Researcher: The target is a bacterial phage tail assembly protein, possibly just one domain of it.

Target sequence: MEKITLEYPVEIDGQNYGELSMRRPVLRDMLIAEQKGGSDLKKESVTFSNLCEVTPEIIQALDMKDYKKLQAVYSGFLS

Starting binder sequence: MSKVVRYNKKLIKAIKSLDEEGADKMRKKLVKAVREAKKAGDKKQMKEAKEAVKELEKVHEEAEPEQKPYAGQTINQIKHILA

Predicted starting complex, target first:
């Protein structure tokens, strides 16, 4: 798993999240996102919710600078 | 049956039935109940919350990937409260 430190922590259900951890994706993760449909951004956010094992609420609350960190970690797993 | 036990059972049922909306709702109620038990010094419900974590860890291992976030986040939140 790779850790992502959030520059802009999020508060969900009275708990402050200052970091996330992302596991390596397998093909099933991509298939699950495809089944849910929606825009490319929506499917990506669902993938990150599953890989970080947090509900979509946390991913949707991220500052875009931190969301880009998740994108970078994800891309790193694929390269 | 205490709130902790009742909400945990409902959470597990929702996860196993692929009911994401129900799972998210029960997760929030369970977390709130554990937080209230901690604040009140309710040792019985805090012990039940520790048992709920063990049950949820088993559910997480067996869950489909789209269900895992609801178990995983609940486990993390309960552990955080009880720490």
């Amino acid at each position: 798993m790779e850790k992502i430190t959030l520059e802009y922590p999020v508060e969900i259900d009275g708990q402050n999240y200052g970091e996330l951890s992302m596991r390596r994706p397998v093909l099933r993760d991509m298939l699950i996102a495809e089944q849910k449909g929606g825009s490319d951004l929506k499917k990506e956010s669902v993938t990150f919710s599953n890989l970080c094992e947090v509900t979509p609420e946390i991913i949707q609350a991220l500052d875009m600078k931190d969301y880009k960190k998740l994108q970078a970690v994800y891309s790193g797993f694929l390269s | 049956m205490s709130k902790v036990v009742r909400y945990n059972k409902k959470l597990i049922k929702a996860i196993k039935s692929l009911d994401e909306e129900g799972a998210d709702k029960m997760r929030k109620k369970l977390v709130k109940a554990v937080r209230e038990a901690k604040k009140a010094g309710d040792k019985k419900q805090m012990k039940e919350a520790k048992e709920a974590v063990k049950e949820l860890e088993k559910v997480h291992e067996e869950a489909e990937p789209e269900q895992k976030p609801y178990a995983g986040q609940t486990i993390n939140q309960i552990k955080h409260i009880l720490a």

The structures here are models, and whether an edit strengthens, weakens or leaves binding unchanged is also a computed judgement, not a measurement.

The first round is H80N. What does H80 do before the edit?

Modeller: H80, on the binder's helix 4, packs against the target's Q15, a strand residue. With asparagine there, the design comes out level with the starting one in the prediction, so the starting design stays the working design. N80 still packs on Q15. Both side chains are polar, which probably suits a polar neighbour like Q15.

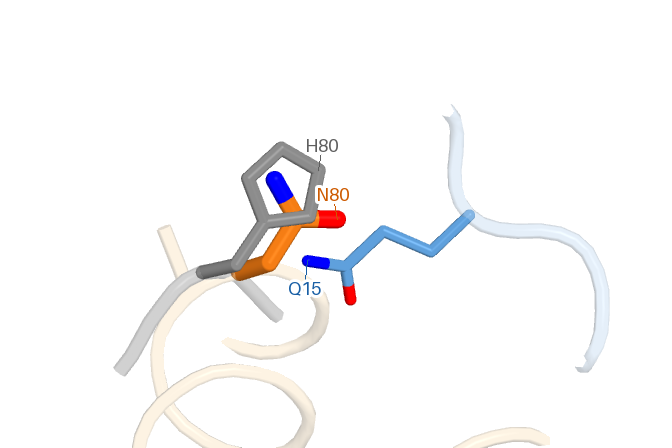
H80N in close-up, with the old side chain in gray, the new one in orange and the target's Q15 in blue. Only one of the repeated predictions is pictured each time, with dashes for its possible hydrogen bonds; some don't hold up in repeat predictions, and the text doesn't count them.

Researcher: Next is Q77V, also on helix 4. What is Q77 near?

Modeller: It makes only slight contact with the target's I12, D13, Q15 and Y17. The edit comes out behind in the prediction and is dropped. The model gives V77 no reliable placement. Valine cannot hydrogen-bond through its side chain, which is a likely drawback beside several polar residues.

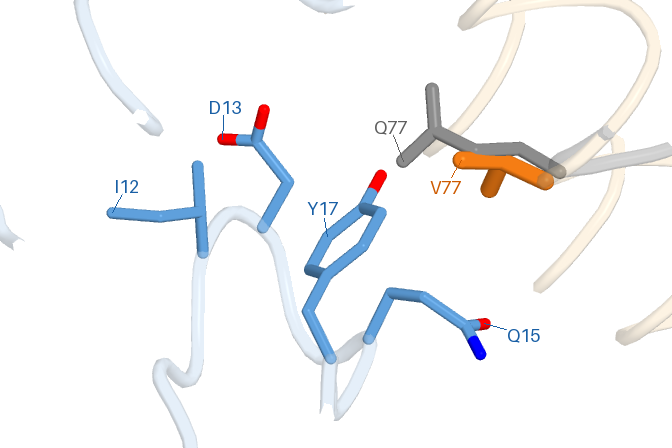
Q77V in close-up, with the target's I12, D13, Q15 and Y17.

Researcher: Then P69R. What does the proline hold on to?

Modeller: P69 packs on E53 and V54, in a loop of the target. Arginine here falls far behind in the prediction, and P69 stays. R69 has no settled position in the model. Its positive charge might seem welcome near E53, but a long charged chain is probably a poor substitute for a compact nonpolar one at this spot.

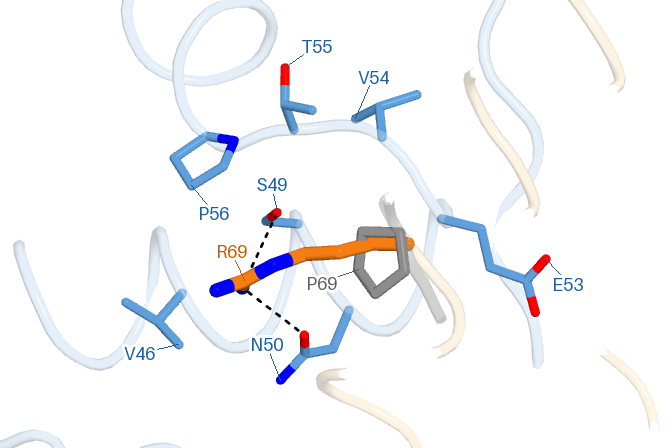
P69R in close-up, with the target's V46, S49, N50, E53, V54, T55 and P56.

Researcher: The next round joins two edits, K28M + Q73W. What do those residues contribute?

Modeller: K28, on helix 2, forms salt bridges with the target's D13 and E57. Q73, on helix 4, hydrogen-bonds to both the side chain and the backbone of T55, and packs on T55 and I58. The pair comes out behind in the prediction, so neither edit is kept. Neither new side chain is placed with confidence. Methionine has no charge to offer D13 and E57, which probably hurts, but this round cannot divide the loss between the two positions.

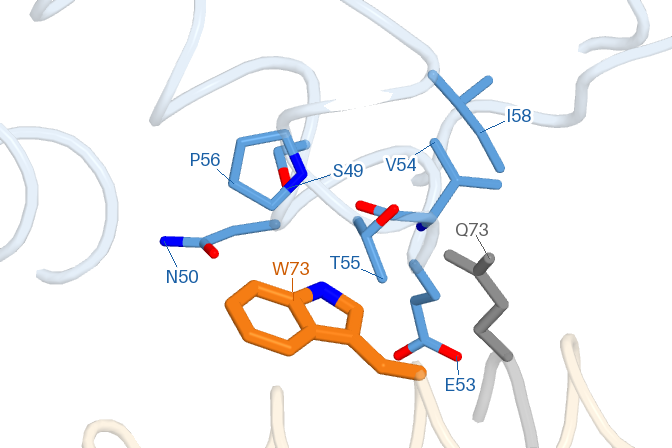
Q73W in close-up, with the target's S49, N50, E53, V54, T55, P56 and I58.

Researcher: K28E changes position 28 alone. Same salt bridges at stake?

Modeller: Yes, the ones to D13 and E57. The variant comes out far behind in the prediction, and the lysine stays. E28 has no dependable pose. The likely reason is charge: a negative side chain now faces two negative target residues.

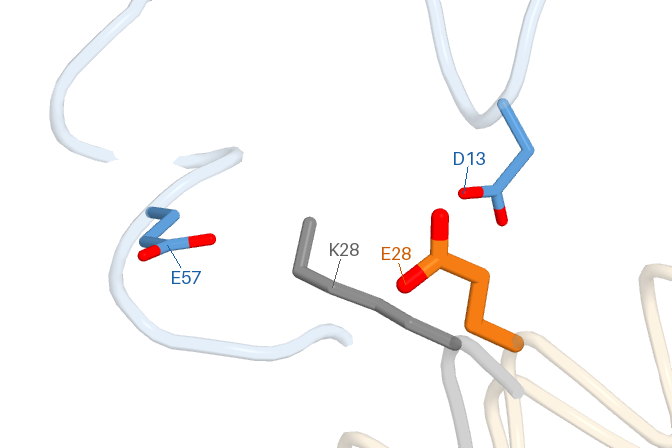
K28E in close-up, with the target's D13 and E57.

Researcher: Another pair: P65M + N76T. Where do they sit?

Modeller: Both are on helix 4. P65 packs on the target's R28 and I32, while N76 hydrogen-bonds to Q15. Together the edits come out behind in the prediction, and the working design is unchanged. The model is unsure where either M65 or T76 goes. The contacts don't show which edit costs more.

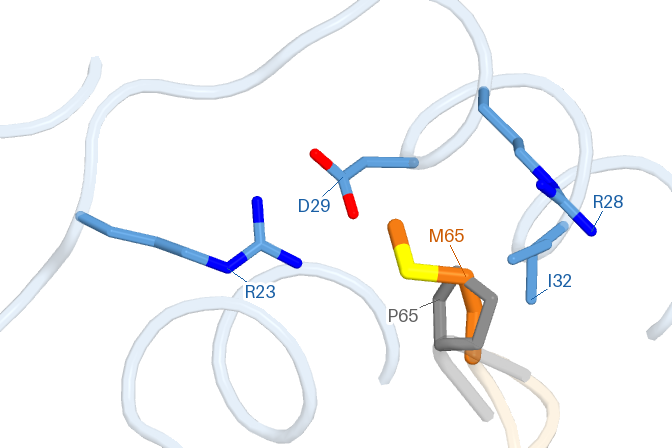
P65M in close-up, with the target's R23, R28, D29 and I32.

Researcher: P65I takes position 65 by itself. The proline's contacts are still R28 and I32?

Modeller: They are. This one comes out ahead in the prediction, so P65I is carried forward. I65 keeps both contacts and adds N50, although the binder's neighbouring E64 loses its salt bridge with R28. Isoleucine's larger nonpolar side chain probably covers I32 better, and that seems to outweigh the lost bridge.

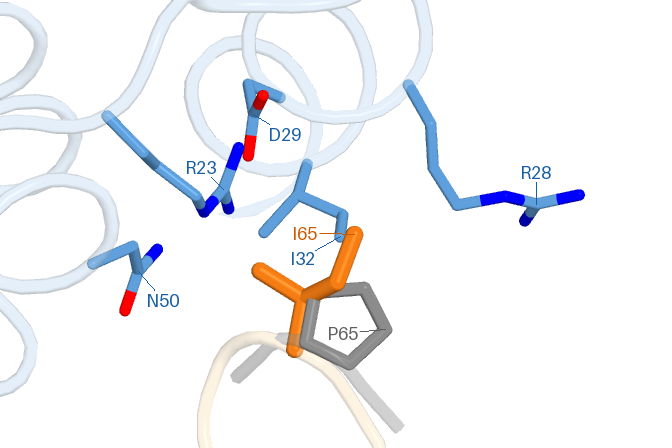
P65I in close-up, with the target's R23, R28, D29, I32 and N50.

Researcher: On that new working design, R35A + Q73N. What does R35 do?

Modeller: From helix 2, its side chain hydrogen-bonds to the backbone of the target's D13. Q73 still has its T55 and I58 contacts. The pair comes out far behind in the prediction and is rejected. Neither replacement is confidently positioned. Alanine has no polar group to replace arginine's hydrogen bond, but how much of the loss belongs to each edit is unknown.

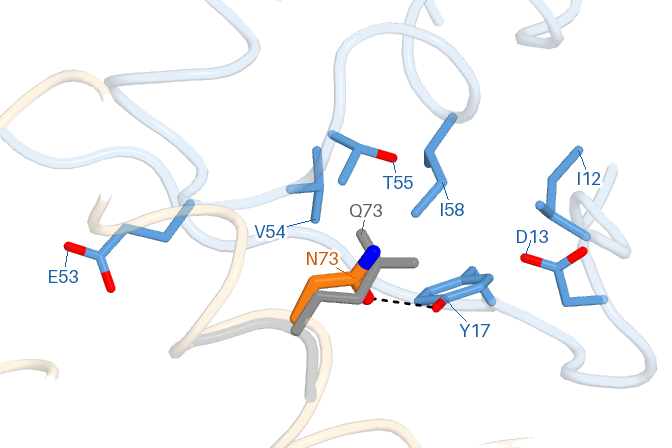
Q73N in close-up, with the target's I12, D13, Y17, E53, V54, T55 and I58.

Researcher: K10E is on helix 1. Does K10 reach the target?

Modeller: No, it has no steady contact with it. The variant comes out even with the working design in the prediction, and is not adopted. E10 doesn't touch the target either, which fits a result so close to neutral.

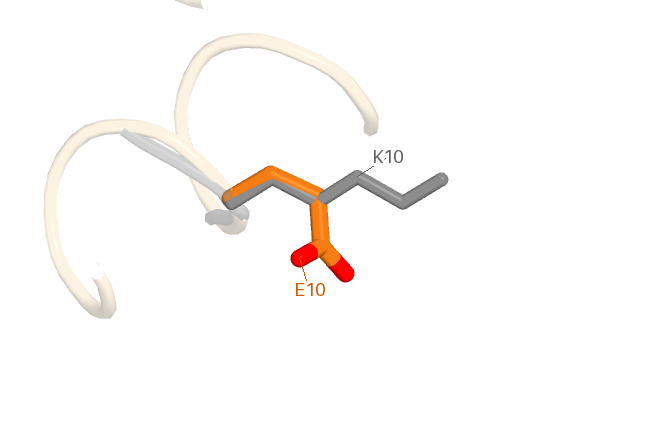
K10E in close-up, where no target residue is close enough to be drawn.

Researcher: Back to position 65 with I65V. The isoleucine packs on R28, I32 and N50; what happens with valine?

Modeller: There is no real difference in the prediction, so I65 remains. V65 still packs on I32 and N50 but no longer on R28. Valine is a little smaller, yet also branched and nonpolar, which is probably enough here.

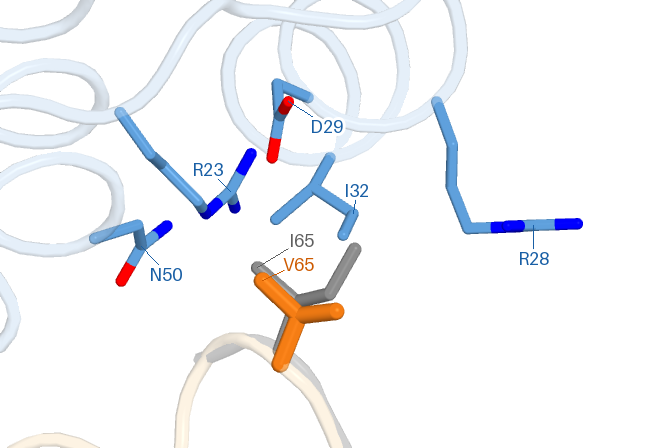
I65V in close-up, with the target's R23, R28, D29, I32 and N50.

Researcher: Q73A isolates position 73, with its hydrogen bonds to T55 and its packing on T55 and I58. How does it fare?

Modeller: It comes out far behind in the prediction, and Q73 stays. A73 has no trustworthy pose. Alanine is small and its side chain cannot hydrogen-bond, so it probably replaces neither kind of contact.

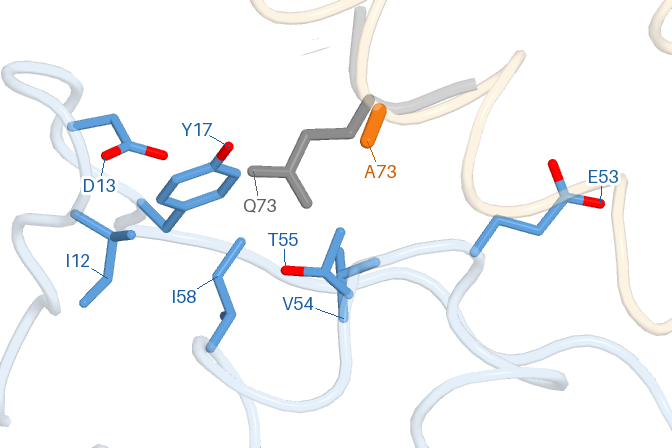
Q73A in close-up, with the target's I12, D13, Y17, E53, V54, T55 and I58.

Researcher: K10E returns, now as K10E + L18Y. Does L18 touch the target?

Modeller: L18 is in a binder loop and, like K10, has no steady target contact. The pair comes out ahead in the prediction, and both edits enter the working design. E10 and Y18 still make no steady contact with the target, so the interface doesn't explain the gain. K10E alone was neutral on this same background, so the improvement appears to need L18Y, whether by itself or in combination.

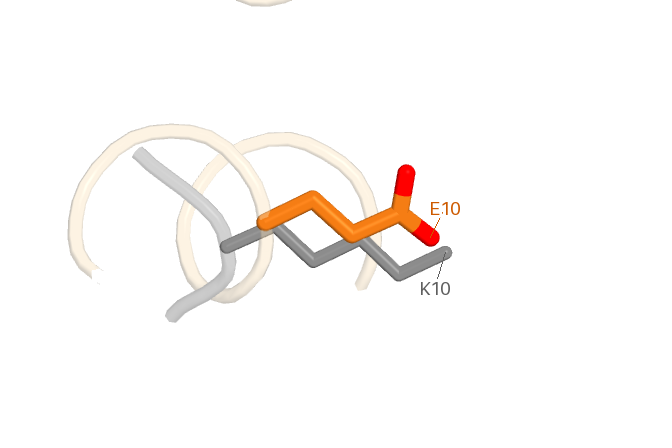
K10E in close-up, again with no target residue near enough to be drawn.

Researcher: H80P revisits the residue that packs on Q15. What does proline do there?

Modeller: It comes out behind in the prediction, so H80 is retained. P80 only grazes Q15. Nearby, the binder's Q77 gains packing on Q15 and hydrogen bonds to it from both side chain and backbone, but these don't rescue the result. Unlike histidine or asparagine, proline has no polar side chain to offer Q15, which may be the cause.

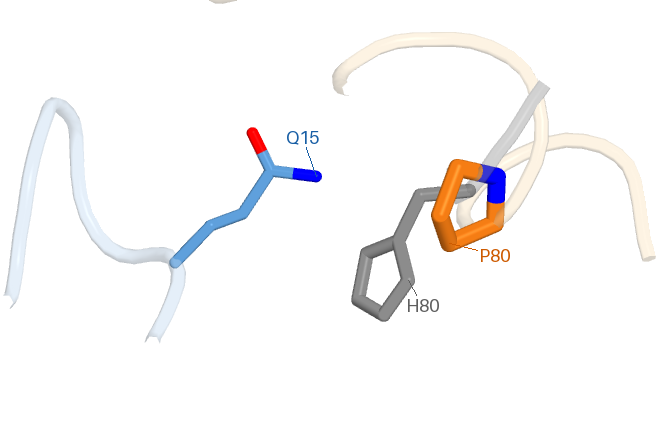
H80P in close-up, with the target's Q15.

Researcher: Now K28H + P69N. That touches the salt bridges to D13 and E57, and the packing on E53 and V54?

Modeller: Both at once, and the pair comes out far behind in the prediction. K28 and P69 stay. Neither H28 nor N69 has a clear position. Histidine carries a positive charge less reliably than lysine, a plausible weakness beside two acids, but the edits can't be judged separately.

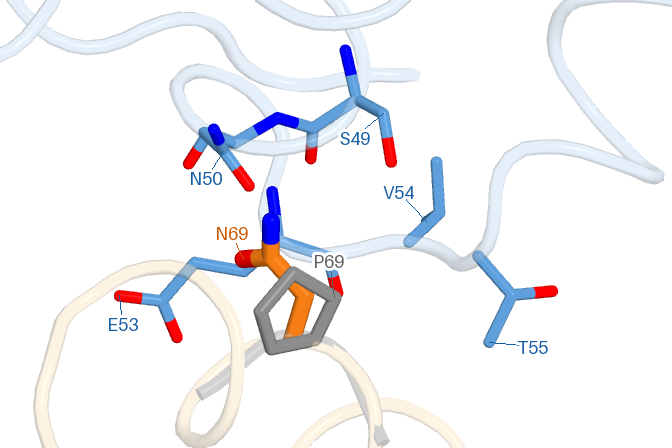
P69N in close-up, the variant laid onto the earlier design's pose, with the target's S49, N50, E53, V54 and T55.

Researcher: And K28P + P69M, at the same two positions?

Modeller: The same contacts are at risk, and again the prediction puts the variant far behind, leaving the working design as it was. P28 and M69 both lack a confident placement. Proline has no charge with which to keep the salt bridges, a probable part of the loss; M69's share is unknown.

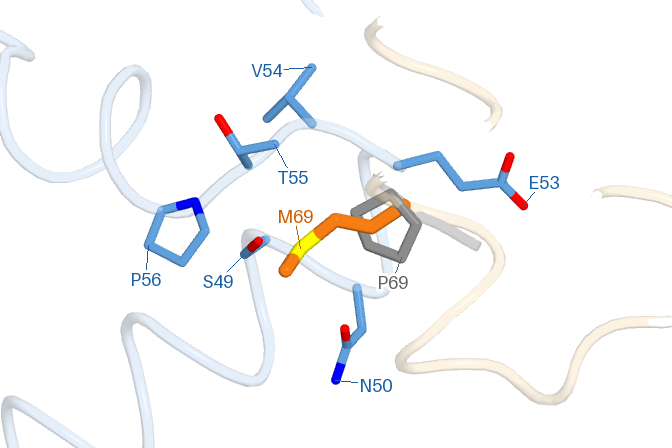
P69M in close-up, the variant laid onto the earlier design's pose, with the target's S49, N50, E53, V54, T55 and P56.

Researcher: I65A trims the side chain that packs on R28, I32 and N50. What follows?

Modeller: A steep drop: it comes out far behind in the prediction, and I65 stays. A65 keeps only faint contact with R23, D29, I32 and N50. The binder's Q77 gains a hydrogen bond to the target's Y17, without making up the difference. Alanine is probably too small to fill the space that isoleucine or valine can.

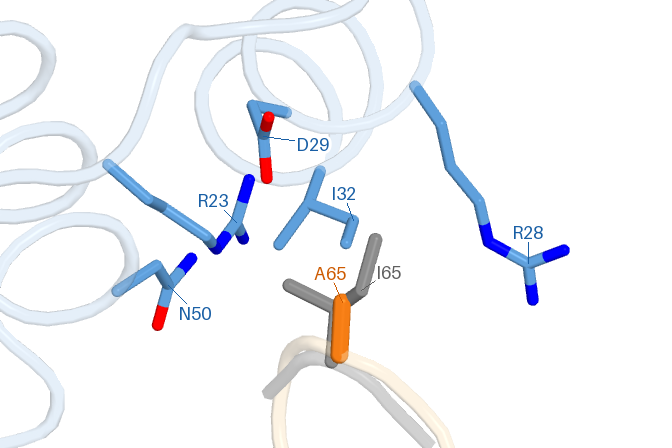
I65A in close-up, with the target's R23, R28, D29, I32 and N50.

Researcher: G72A is on helix 4. What does G72 contribute?

Modeller: Only a light touch on the target's E53. The edit comes out far ahead in the prediction and is carried forward. A72 touches E53 just as lightly, so the contacts don't account for the gain. Alanine generally favors a helix more than glycine does, so a steadier helix 4 is a possible explanation.

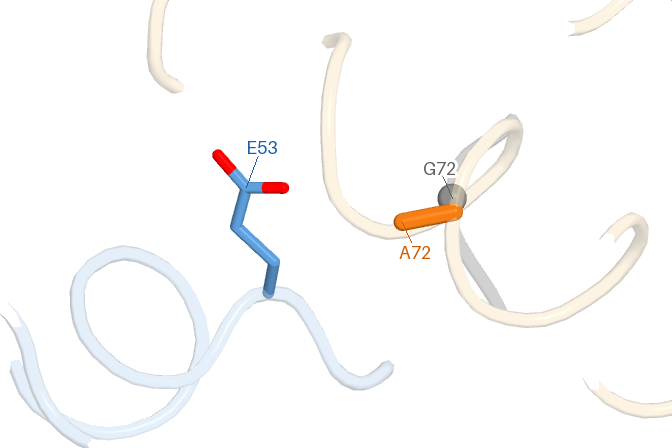
G72A in close-up, with the target's E53.

Researcher: With A72 in place, Q73N is tried alone. Q73 still has its hydrogen bonds to T55 and its packing on T55 and I58?

Modeller: It does, and the asparagine variant comes out far behind in the prediction, so Q73 is kept. N73 is placed this time: it hydrogen-bonds to T55's backbone, packs on T55 and gains a hydrogen bond to Y17. It loses the bond to T55's side chain and the packing on I58. Asparagine is shorter than glutamine, which probably explains the lost reach.

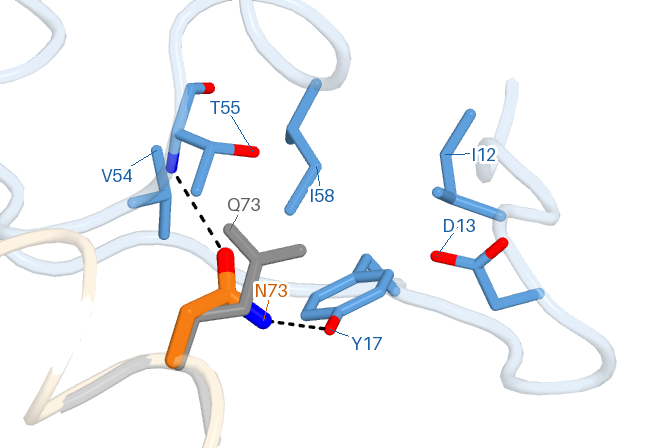
Q73N in close-up, with the target's I12, D13, Y17, V54, T55 and I58.

Researcher: So which design is best overall?

Modeller: The working design with P65I, K10E, L18Y and G72A. It comes out far ahead of the starting design in the prediction.

Best design sequence: MSKVVRYNKELIKAIKSYDEEGADKMRKKLVKAVREAKKAGDKKQMKEAKEAVKELEKVHEEAEIEQKPYAAQTINQIKHILA

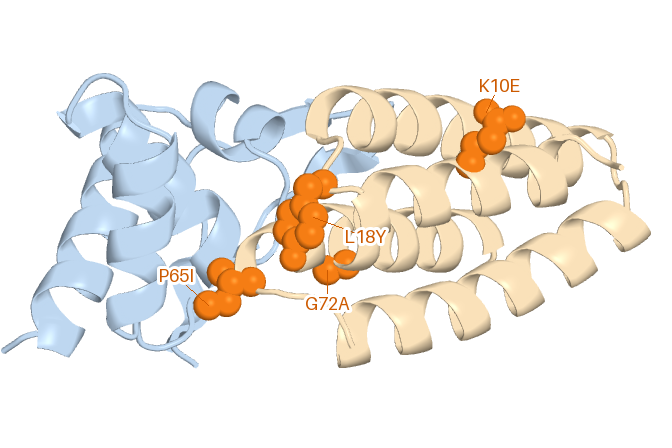
The whole final complex, with the target in pale blue, the binder in pale orange and the side chains that differ from the start as orange spheres.

Researcher: What does this target want from a binder?

Modeller: The predictions favor positive charge opposite the target's D13 and E57. K28 supplies it, and reversing that charge is heavily penalized; M, H and P at 28 were tried only in pairs that also lost. R27 makes the same salt bridges but is untested. R35 bonds to D13's backbone, and its removal was seen only alongside Q73N.

Around the target's E53–T55 loop, they favor P69 as a compact nonpolar contact and Q73 as a polar side chain long enough to reach both T55 and I58. Arginine at 69, and alanine or asparagine at 73, each fail badly alone.

Against I32 and N50, position 65 favors a branched nonpolar side chain: isoleucine or valine, not alanine. Methionine there was tested only with N76T, so it remains in doubt, as does the need for N76 itself.

Near Q15, polar residues look safest: histidine or asparagine at 80 rather than proline, and glutamine at 77 rather than valine.

Researcher: And away from those contacts?

Modeller: The predictions also reward edits that add no clear contact. Alanine beats glycine at 72, and L18Y seems to matter when joined to K10E, for reasons the interface doesn't show. What they disfavor most clearly is negative charge facing D13 and E57, and shortened side chains at 65 and 73.